User: The target is an acyl-CoA thioesterase from Alphaproteobacteria: MSLPKILAAAEAGGDSLTASIPDTWMQGRTAYGGLTAALALEAAMRSQPDLPPLRSAQIAFVGPLAGEVTVKTELLRRGRTAAFIEAQVFTDGKLGLKALFVFMVGLESSIDYAASARPEVPNYADAAPAMANPDPKFFTGNLEYRHALPLEERHTPDFMRWVRLNERDGLDPMVELMAIGDALPPAAMALFERPGPISSMTWQINLLAAAPATTDGWWLSRSTADLARHGSSSQLMQHWNADREPVMSGIQSVAIFV
The starting nanobody is: QLQLVESGGGLVQPGGSLRLSCEASGFTFSDSSMAWYRQAPGKQRELVAFILSRGFTNYADSVKGRFTISRDNAKNTVYLQMNSLRPEDTAIYYCAKIVFYWSILFRLYWGKGTPVTVSS

Modelled complex:
């Protein structure tokens, strides 16, 4: 069941949303964090009329989520330029995710600045499909990946892929970006000598475009680790559309169990 | 020690066939996923085919329908049957063990390679 179908089947009630997470969206014993964050954002957006564009999100991955989930929302503040909405996601009455979303109007400004060169990688149409271990109970089956960097260079904690959802019809662009924004393996896994467990703990997200758009659902995603020691990693995350325009950036704290 | 030893390469005319073999030791072969890669002169190494421990197979578009990957767990051996060979199949063919760290993240452990030349 695709994300659009999960959202279409969800039951809304005032400040709540109930949805069912299929086994095809799991990442081990919990649902994929991009999906649960996307559900939280959708519930927040349904709870209030006429919200301005999403500007930022702060997410804590508190515990496992699976099966039937309930998202509860609370308007913390709404003024002329910004709205603050909290969302919490529960499985069996237990908190699994807590998020704060900030929605803000665009303001006229004398400043217009974007740092740095666009990534120099093959276009998604020319990029090789990523080899994947087919597991029907793993969330990556809902996405398509293509290599932005050569296959043979995995010694550096720096991953870059073209990514899209297989099914995207009717998604808000911000919900789509939330769903793909966590789709890369944690970059510190490049440093592992053997496979080992990881868990994302927190995710700070900044939206860089008020109306993000791309071609044919393709987004370019990069994850890099600044630090990995003592069972913890700090990870920077960057996303561009198909034209290499920046759309979202973030940082995760990741627990490493190697 | 992990070892992968390829054999069965050689010179063959266009339209001919070869069967490559890769004997594995130093790990539990039946639990492992295996691949064939190739590298033509002046080009990067590219995937030809892979076979998972469960038997699922996949092929590069350029070889689909002509090449078949298989395994014999009793002999710790993975094979590549290459039919209808073309000059562009000329390359060094490498056996590899695949270790998946994550769904789309893996490492490859290479054999020495066996050369294949397809020419008149």
């Amino acid at each position: 069941m695709s994300l659009p179908k999960i959202l279409a089947a969800a039951e809304a009630g005032g400040d709540s949303l109930t949805a069912s997470i299929p086994d095809t969206w799991m990442q081990g014993r919990t649902a994929y964090g991009g999906l649960t964050a996307a559900l939280a954002l959708e519930a927040a957006m349904r709870s209030q009329p006429d919200l301005p564009p999403l500007r930022s999100a702060q997410i804590a991955f508190v515990g496992p989520l699976a099966g039937e989930v309930t998202v509860k929302t609370e308007l913390l503040r709404r003024g002329r330029t910004a709205a603050f909405i909290e969302a919490q996601v529960f499985t069996d009455g237990k908190l699994g995710l807590k998020a704060l979303f900030v929605f803000m109007v665009g303001l006229e400004s004398s400043i217009d600045y974007a740092a740095s060169a666009r990534p120099e990688v093959p276009n998604y149409a020319d990029a090789a499909p990523a080899m994947a271990n087919p597991d029907p109970k793993f969330f990556t089956g809902n996405l398509e990946y293509r290599h932005a960097l050569p296959l043979e260079e995995r010694h550096t904690p720096d991953f870059m892929r073209w990514v899209r959802l297989n099914e995207r019809d009717g998604l808000d662009p911000m919900v789509e970006l939330m769903a793909i924004g966590d789709a890369l393996p944690p970059a510190a896994m490049a440093l592992f000598e053997r496979p080992g467990p990881i868990s994302s703990m927190t995710w700070q997200i900044n939206l860089l475009a008020a109306a993000p758009a791309t071609t044919d659902g393709w987004w370019l995603s990069r994850s890099t680790a600044d630090l990995a020691r003592h069972g913890s990693s700090s990870q920077l995350m960057q996303h561009w559309n198909a034209d290499r325009e920046p759309v979202m950036s973030g940082i995760q704290s990741v627990a490493i169990f190697v | 020690q992990l070892q992968l030893v390829e054999s069965g390469g050689g010179l063959v005319q266009p339209g001919g066939s070869l069967r490559l073999s890769c004997e594995a030791s130093g790990f539990t072969f039946s639990d492992s996923s295996m691949a064939w890669y190739r590298q033509a002169p002046g080009k990067q190494r590219e995937l030809v085919a892979f076979i998972l421990s469960r038997g699922f197979t996949n092929y590069a578009d350029s070889v689909k329908g002509r090449f078949t990957i298989s395994r014999d767990n009793a002999k710790n051996t993975v094979y590549l049957q290459m039919n209808s060979l073309r000059p562009e199949d000329t390359a060094i063919y490498y056996c590899a063990k695949i270790v998946f760290y994550w769904s789309i993240l893996f490492r490859l452990y290479w054999g020495k390679g066996t050369p294949v030349t397809v020419s008149s």
Where do they meet?

Expert: With each chain numbered sequentially, the binder's CDR2 rests on a target loop at Met131 and Pro134. CDR3 touches that loop too, and reaches across target Thr140, Phe159, Pro185 and Met189 to the stretch from Phe192 to Pro195. All structures and effects on binding here are computed from a model's view of the interface, not measured.

User: With the start as our template, what does F106M do in CDR3?

Expert: It ranks worse. Binder Phe106 lies against target Met131, and a flexible methionine may be a poor substitute for the flat ring. The design has no reliable pose, so its new contacts are unknown.

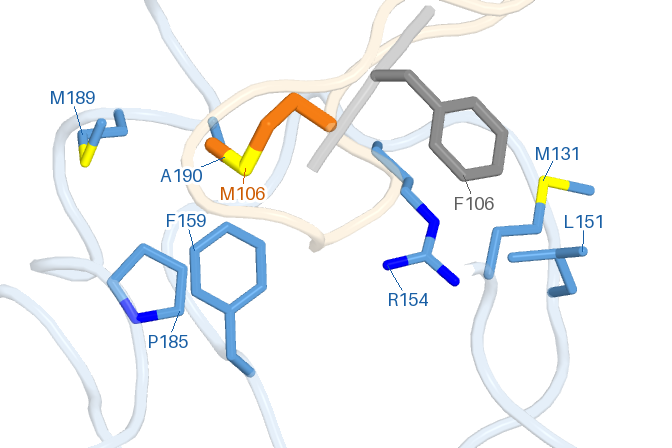
F106M near target Met131 and Phe159, with the old side chain gray, the new one orange and target residues blue. In every panel, a dashed line is a polar contact in that particular model; some don't hold up in repeat predictions, and the text doesn't count them.

User: What about S103N, also in CDR3?

Expert: Predicted affinity falls. Binder Ser103 pairs its backbone with target Asn133, touches Phe138 and hydrogen-bonds to Thr140. The variant cannot be placed with confidence, but asparagine may be too long to keep that arrangement.

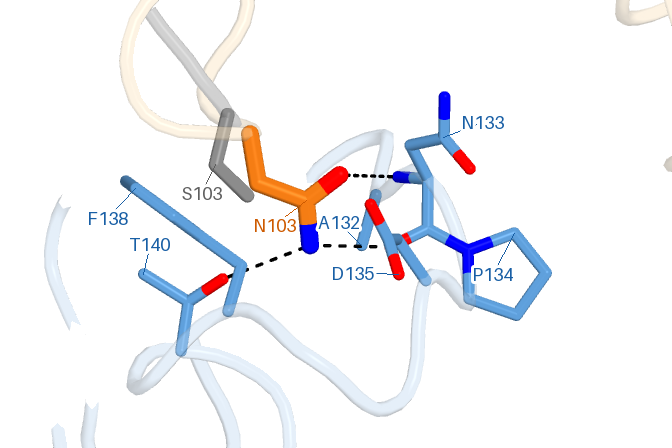
S103N among target Asn133, Phe138 and Thr140.

User: And L52Y in CDR2?

Expert: This change is expected to hurt. Binder Leu52 sits against target Pro134. Aromatic rings often stack well on proline, yet tyrosine may lack room here, although there is no dependable pose to confirm it.

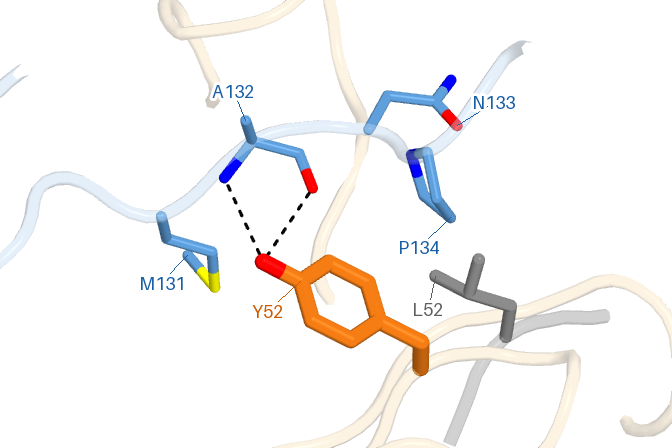
L52Y beside the target loop from Met131 to Pro134.

User: How does L105F fare in CDR3?

Expert: It is computed to be unfavorable. Binder Leu105 nestles among target Phe159, Pro185 and Met189. The new pose is uncertain, but as phenylalanine is also hydrophobic, size or shape is the likelier problem.

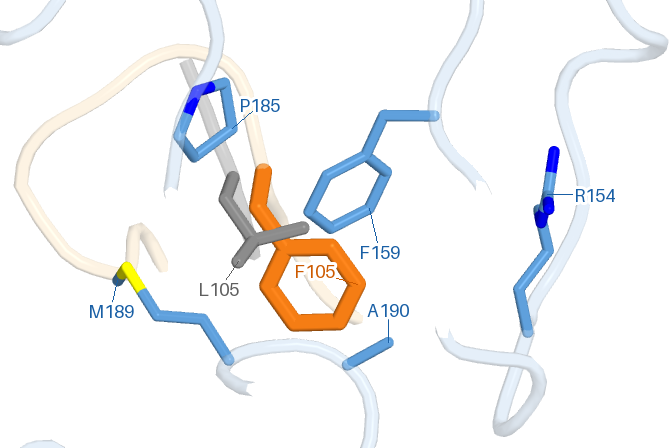
L105F with target Phe159, Pro185 and Met189.

User: What happens with I98A, near the base of CDR3?

Expert: The design ranks worse. Binder Ile98 touches target Met131, and alanine may give up that contact or some support for the loop. The modelled complex is too uncertain to tell.

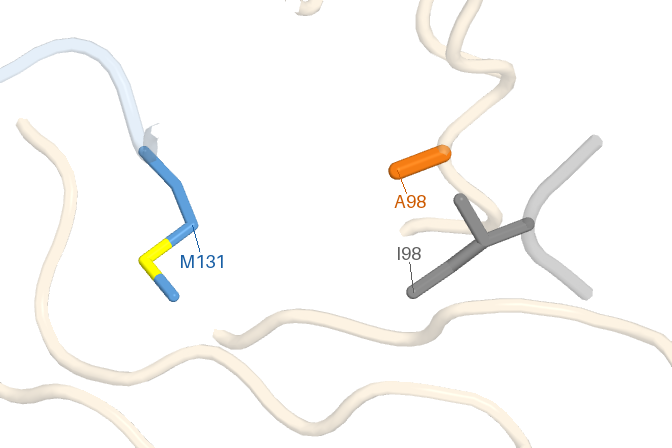
I98A next to target Met131.

User: What about L52V?

Expert: Predicted affinity rises sharply, and this design becomes the template. Valine touches target Pro134 just as leucine does, but the surroundings adjust. Binder Phe50 now reaches Pro134, and binder Arg54 trades its hydrogen bond to that proline's backbone for a salt bridge with target Asp135. Binder Ile98 and Trp102 lose contact with target Met131 and Phe138, respectively. The shorter side chain plausibly lets CDR2 settle more snugly.

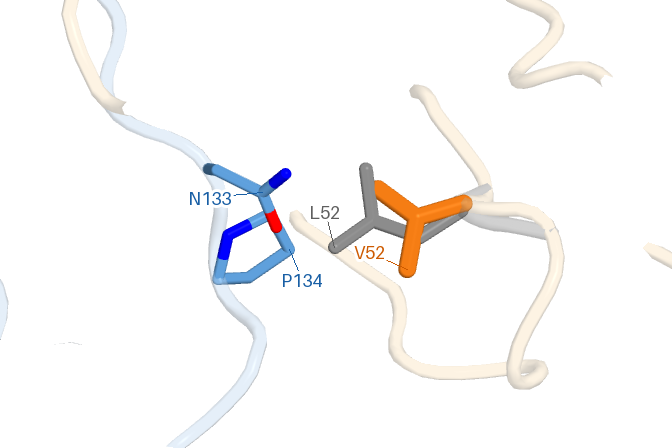
L52V by target Asn133 and Pro134, with the old binder laid onto the new pose.

User: With Val52 in place, what does S103Y do?

Expert: It is predicted to be very harmful, and no trustworthy pose emerges. A bulky ring probably cannot fit where serine bonds to target Thr140. Together with the asparagine result, this suggests a tight space.

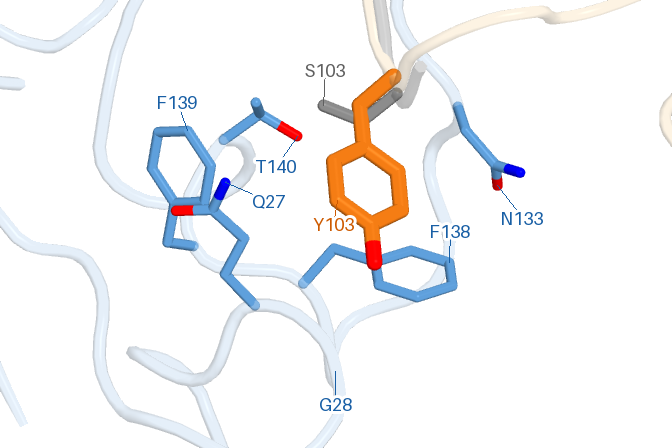
S103Y near target Gln27, Asn133, Phe138 and Thr140.

User: And F50L in CDR2?

Expert: It ranks worse. Leucine keeps the ring's contacts with target Met131 and Pro134, but the binder shifts. Its Ile98 and Phe100 gain contact with target Met131, while its Tyr101 loses target Phe192 and Glu193, including a hydrogen bond to the latter's backbone. Those distant losses may outweigh the gains.

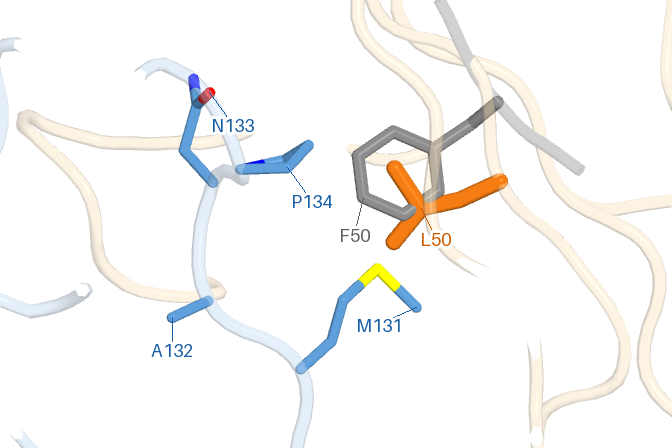
F50L alongside target Met131 and Pro134.

User: Back in CDR3, what does F106V do?

Expert: It is expected to hurt badly. Valine is much shorter than binder Phe106 and may fail to reach target Met131, though the variant's placement is unreliable. With methionine also ranking worse, the position seems to prefer a large, flat side chain.

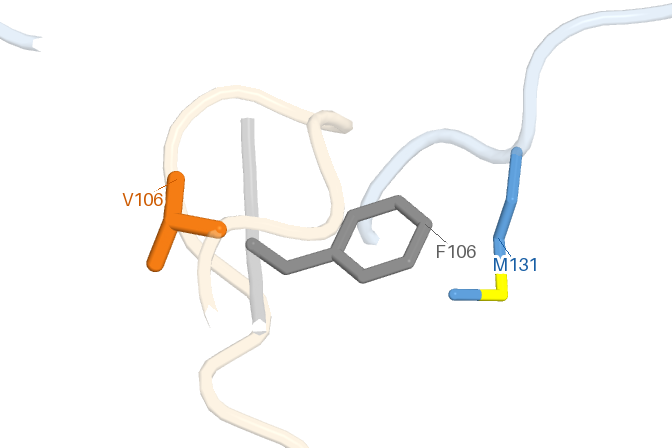
F106V near target Met131, with the variant laid onto the earlier design's pose.

User: How about F100L in CDR3?

Expert: Predicted affinity drops. In the template, binder Phe100 lies on target Asn133, whereas leucine meets Met131 in an altered pose. Binder Ser103 gains a backbone hydrogen bond to target Arg161, but binder Arg54 and Tyr101 lose their packing against target Asp135 and Phe192, respectively. A broad ring may seat the loop better.

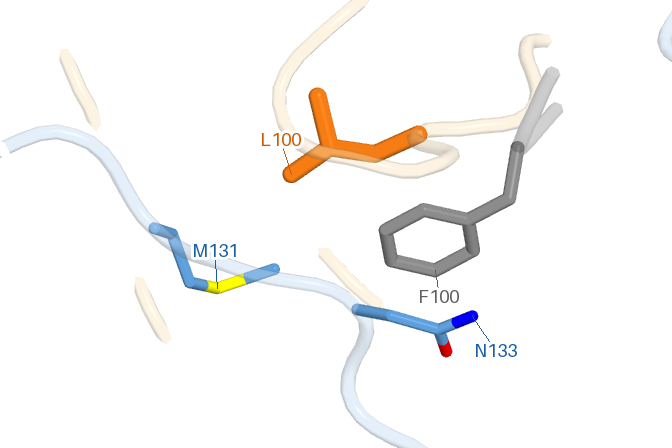
F100L beside target Met131 and Asn133.

User: What happens with L105A?

Expert: The change is computed to be strongly unfavorable. The new contacts cannot be read with confidence, but alanine probably leaves a gap where leucine meets target Phe159, Pro185 and Met189. Since the larger phenylalanine also loses, this patch appears to suit a medium-sized side chain.

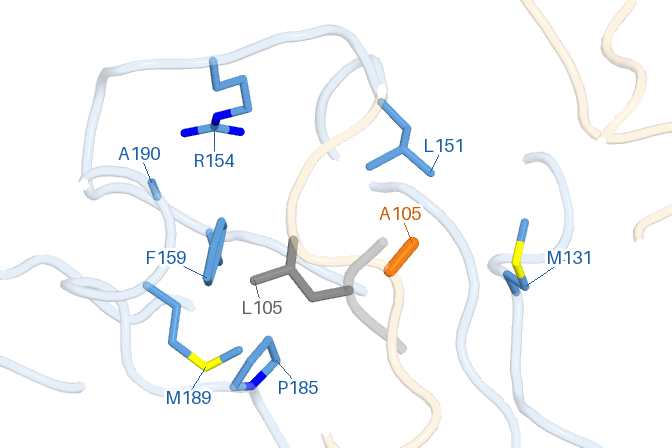
L105A with target Phe159, Pro185 and Met189.

User: And F100W?

Expert: This design ranks better and becomes the template, keeping Val52. Tryptophan holds the contact with target Asn133 and adds Ala132, so its wider ring plausibly covers more of that loop. Elsewhere, binder Trp102 leaves target Thr140, and binder Arg107 loses a hydrogen bond to target His155 and comes near the similarly charged Arg154. Those costs are apparently tolerable.

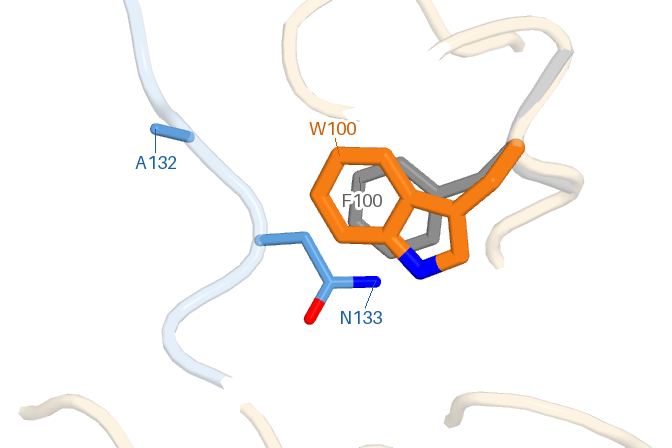
F100W against target Ala132 and Asn133.

User: With Val52 and Trp100 in place, how does F50M fare?

Expert: It is predicted to be helpful, and Met50 joins the template. Methionine touches target Met131 and Pro134, as phenylalanine does, so the contacts do not explain the gain. Its unbranched, flexible chain may fit the surface better than a rigid ring or a branched leucine.

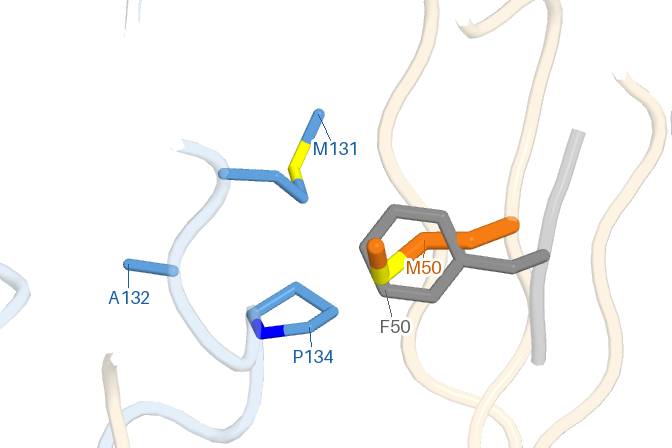
F50M near target Met131, Ala132 and Pro134.

User: What about I104Q in CDR3?

Expert: Predicted affinity is about the same, so the template keeps isoleucine. Binder Ile104 sits among target Ala130, Ala132, Thr140, Tyr145, Arg161 and Pro185, and its backbone hydrogen-bonds to Arg161. Glutamine gives up the packing against Ala130, Arg161 and Pro185, but keeps the backbone bond and adds a side-chain hydrogen bond to Arg161. Binder Trp102 also regains target Thr140. The gains and losses may roughly cancel.

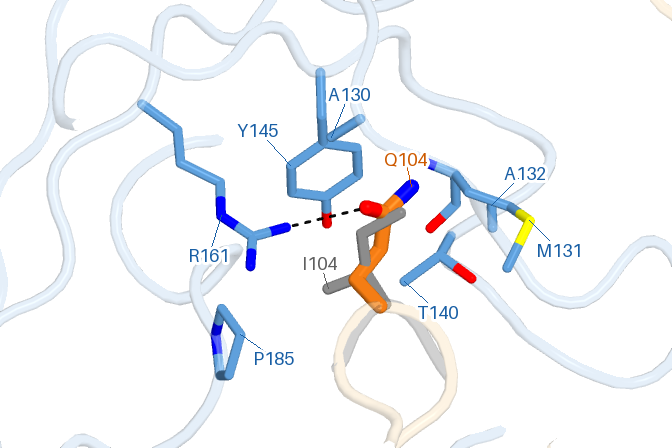
I104Q among target Ala132, Thr140, Tyr145 and Arg161.

User: Which design ranks best overall?

Expert: The one combining L52V, F100W and F50M, which ranks far better than the start and has a confidently predicted interface.
Its sequence is: QLQLVESGGGLVQPGGSLRLSCEASGFTFSDSSMAWYRQAPGKQRELVAMIVSRGFTNYADSVKGRFTISRDNAKNTVYLQMNSLRPEDTAIYYCAKIVWYWSILFRLYWGKGTPVTVSS

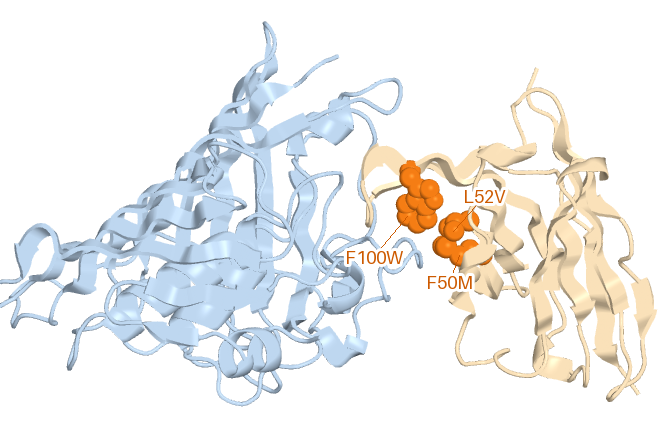
The whole final complex, with the target pale blue, the binder pale orange and the side chains from F50M, L52V and F100W as orange spheres.

User: What does this target want from a binder?

Expert: The predictions favor covering the target loop from Met131 to Asp135 with both CDR2 and CDR3. In CDR2, that means a flexible methionine at 50 and a compact valine at 52, with Arg54 placed to pair with target Asp135. In CDR3, they favor aromatic rings at 100 and 106, with tryptophan the best tried at 100, a small serine at 103 bonding to target Thr140, and a medium-sized leucine at 105 on the hydrophobic patch. Position 104 accepts isoleucine or glutamine. Binder Tyr101 and Trp102 also make broad contacts, though no alternatives are compared there.

The changes computed to be worth avoiding are extra bulk at 52, 103 or 105, trimming 98 or 105 to alanine, leucine at 50, and losing the ring at 100 or 106.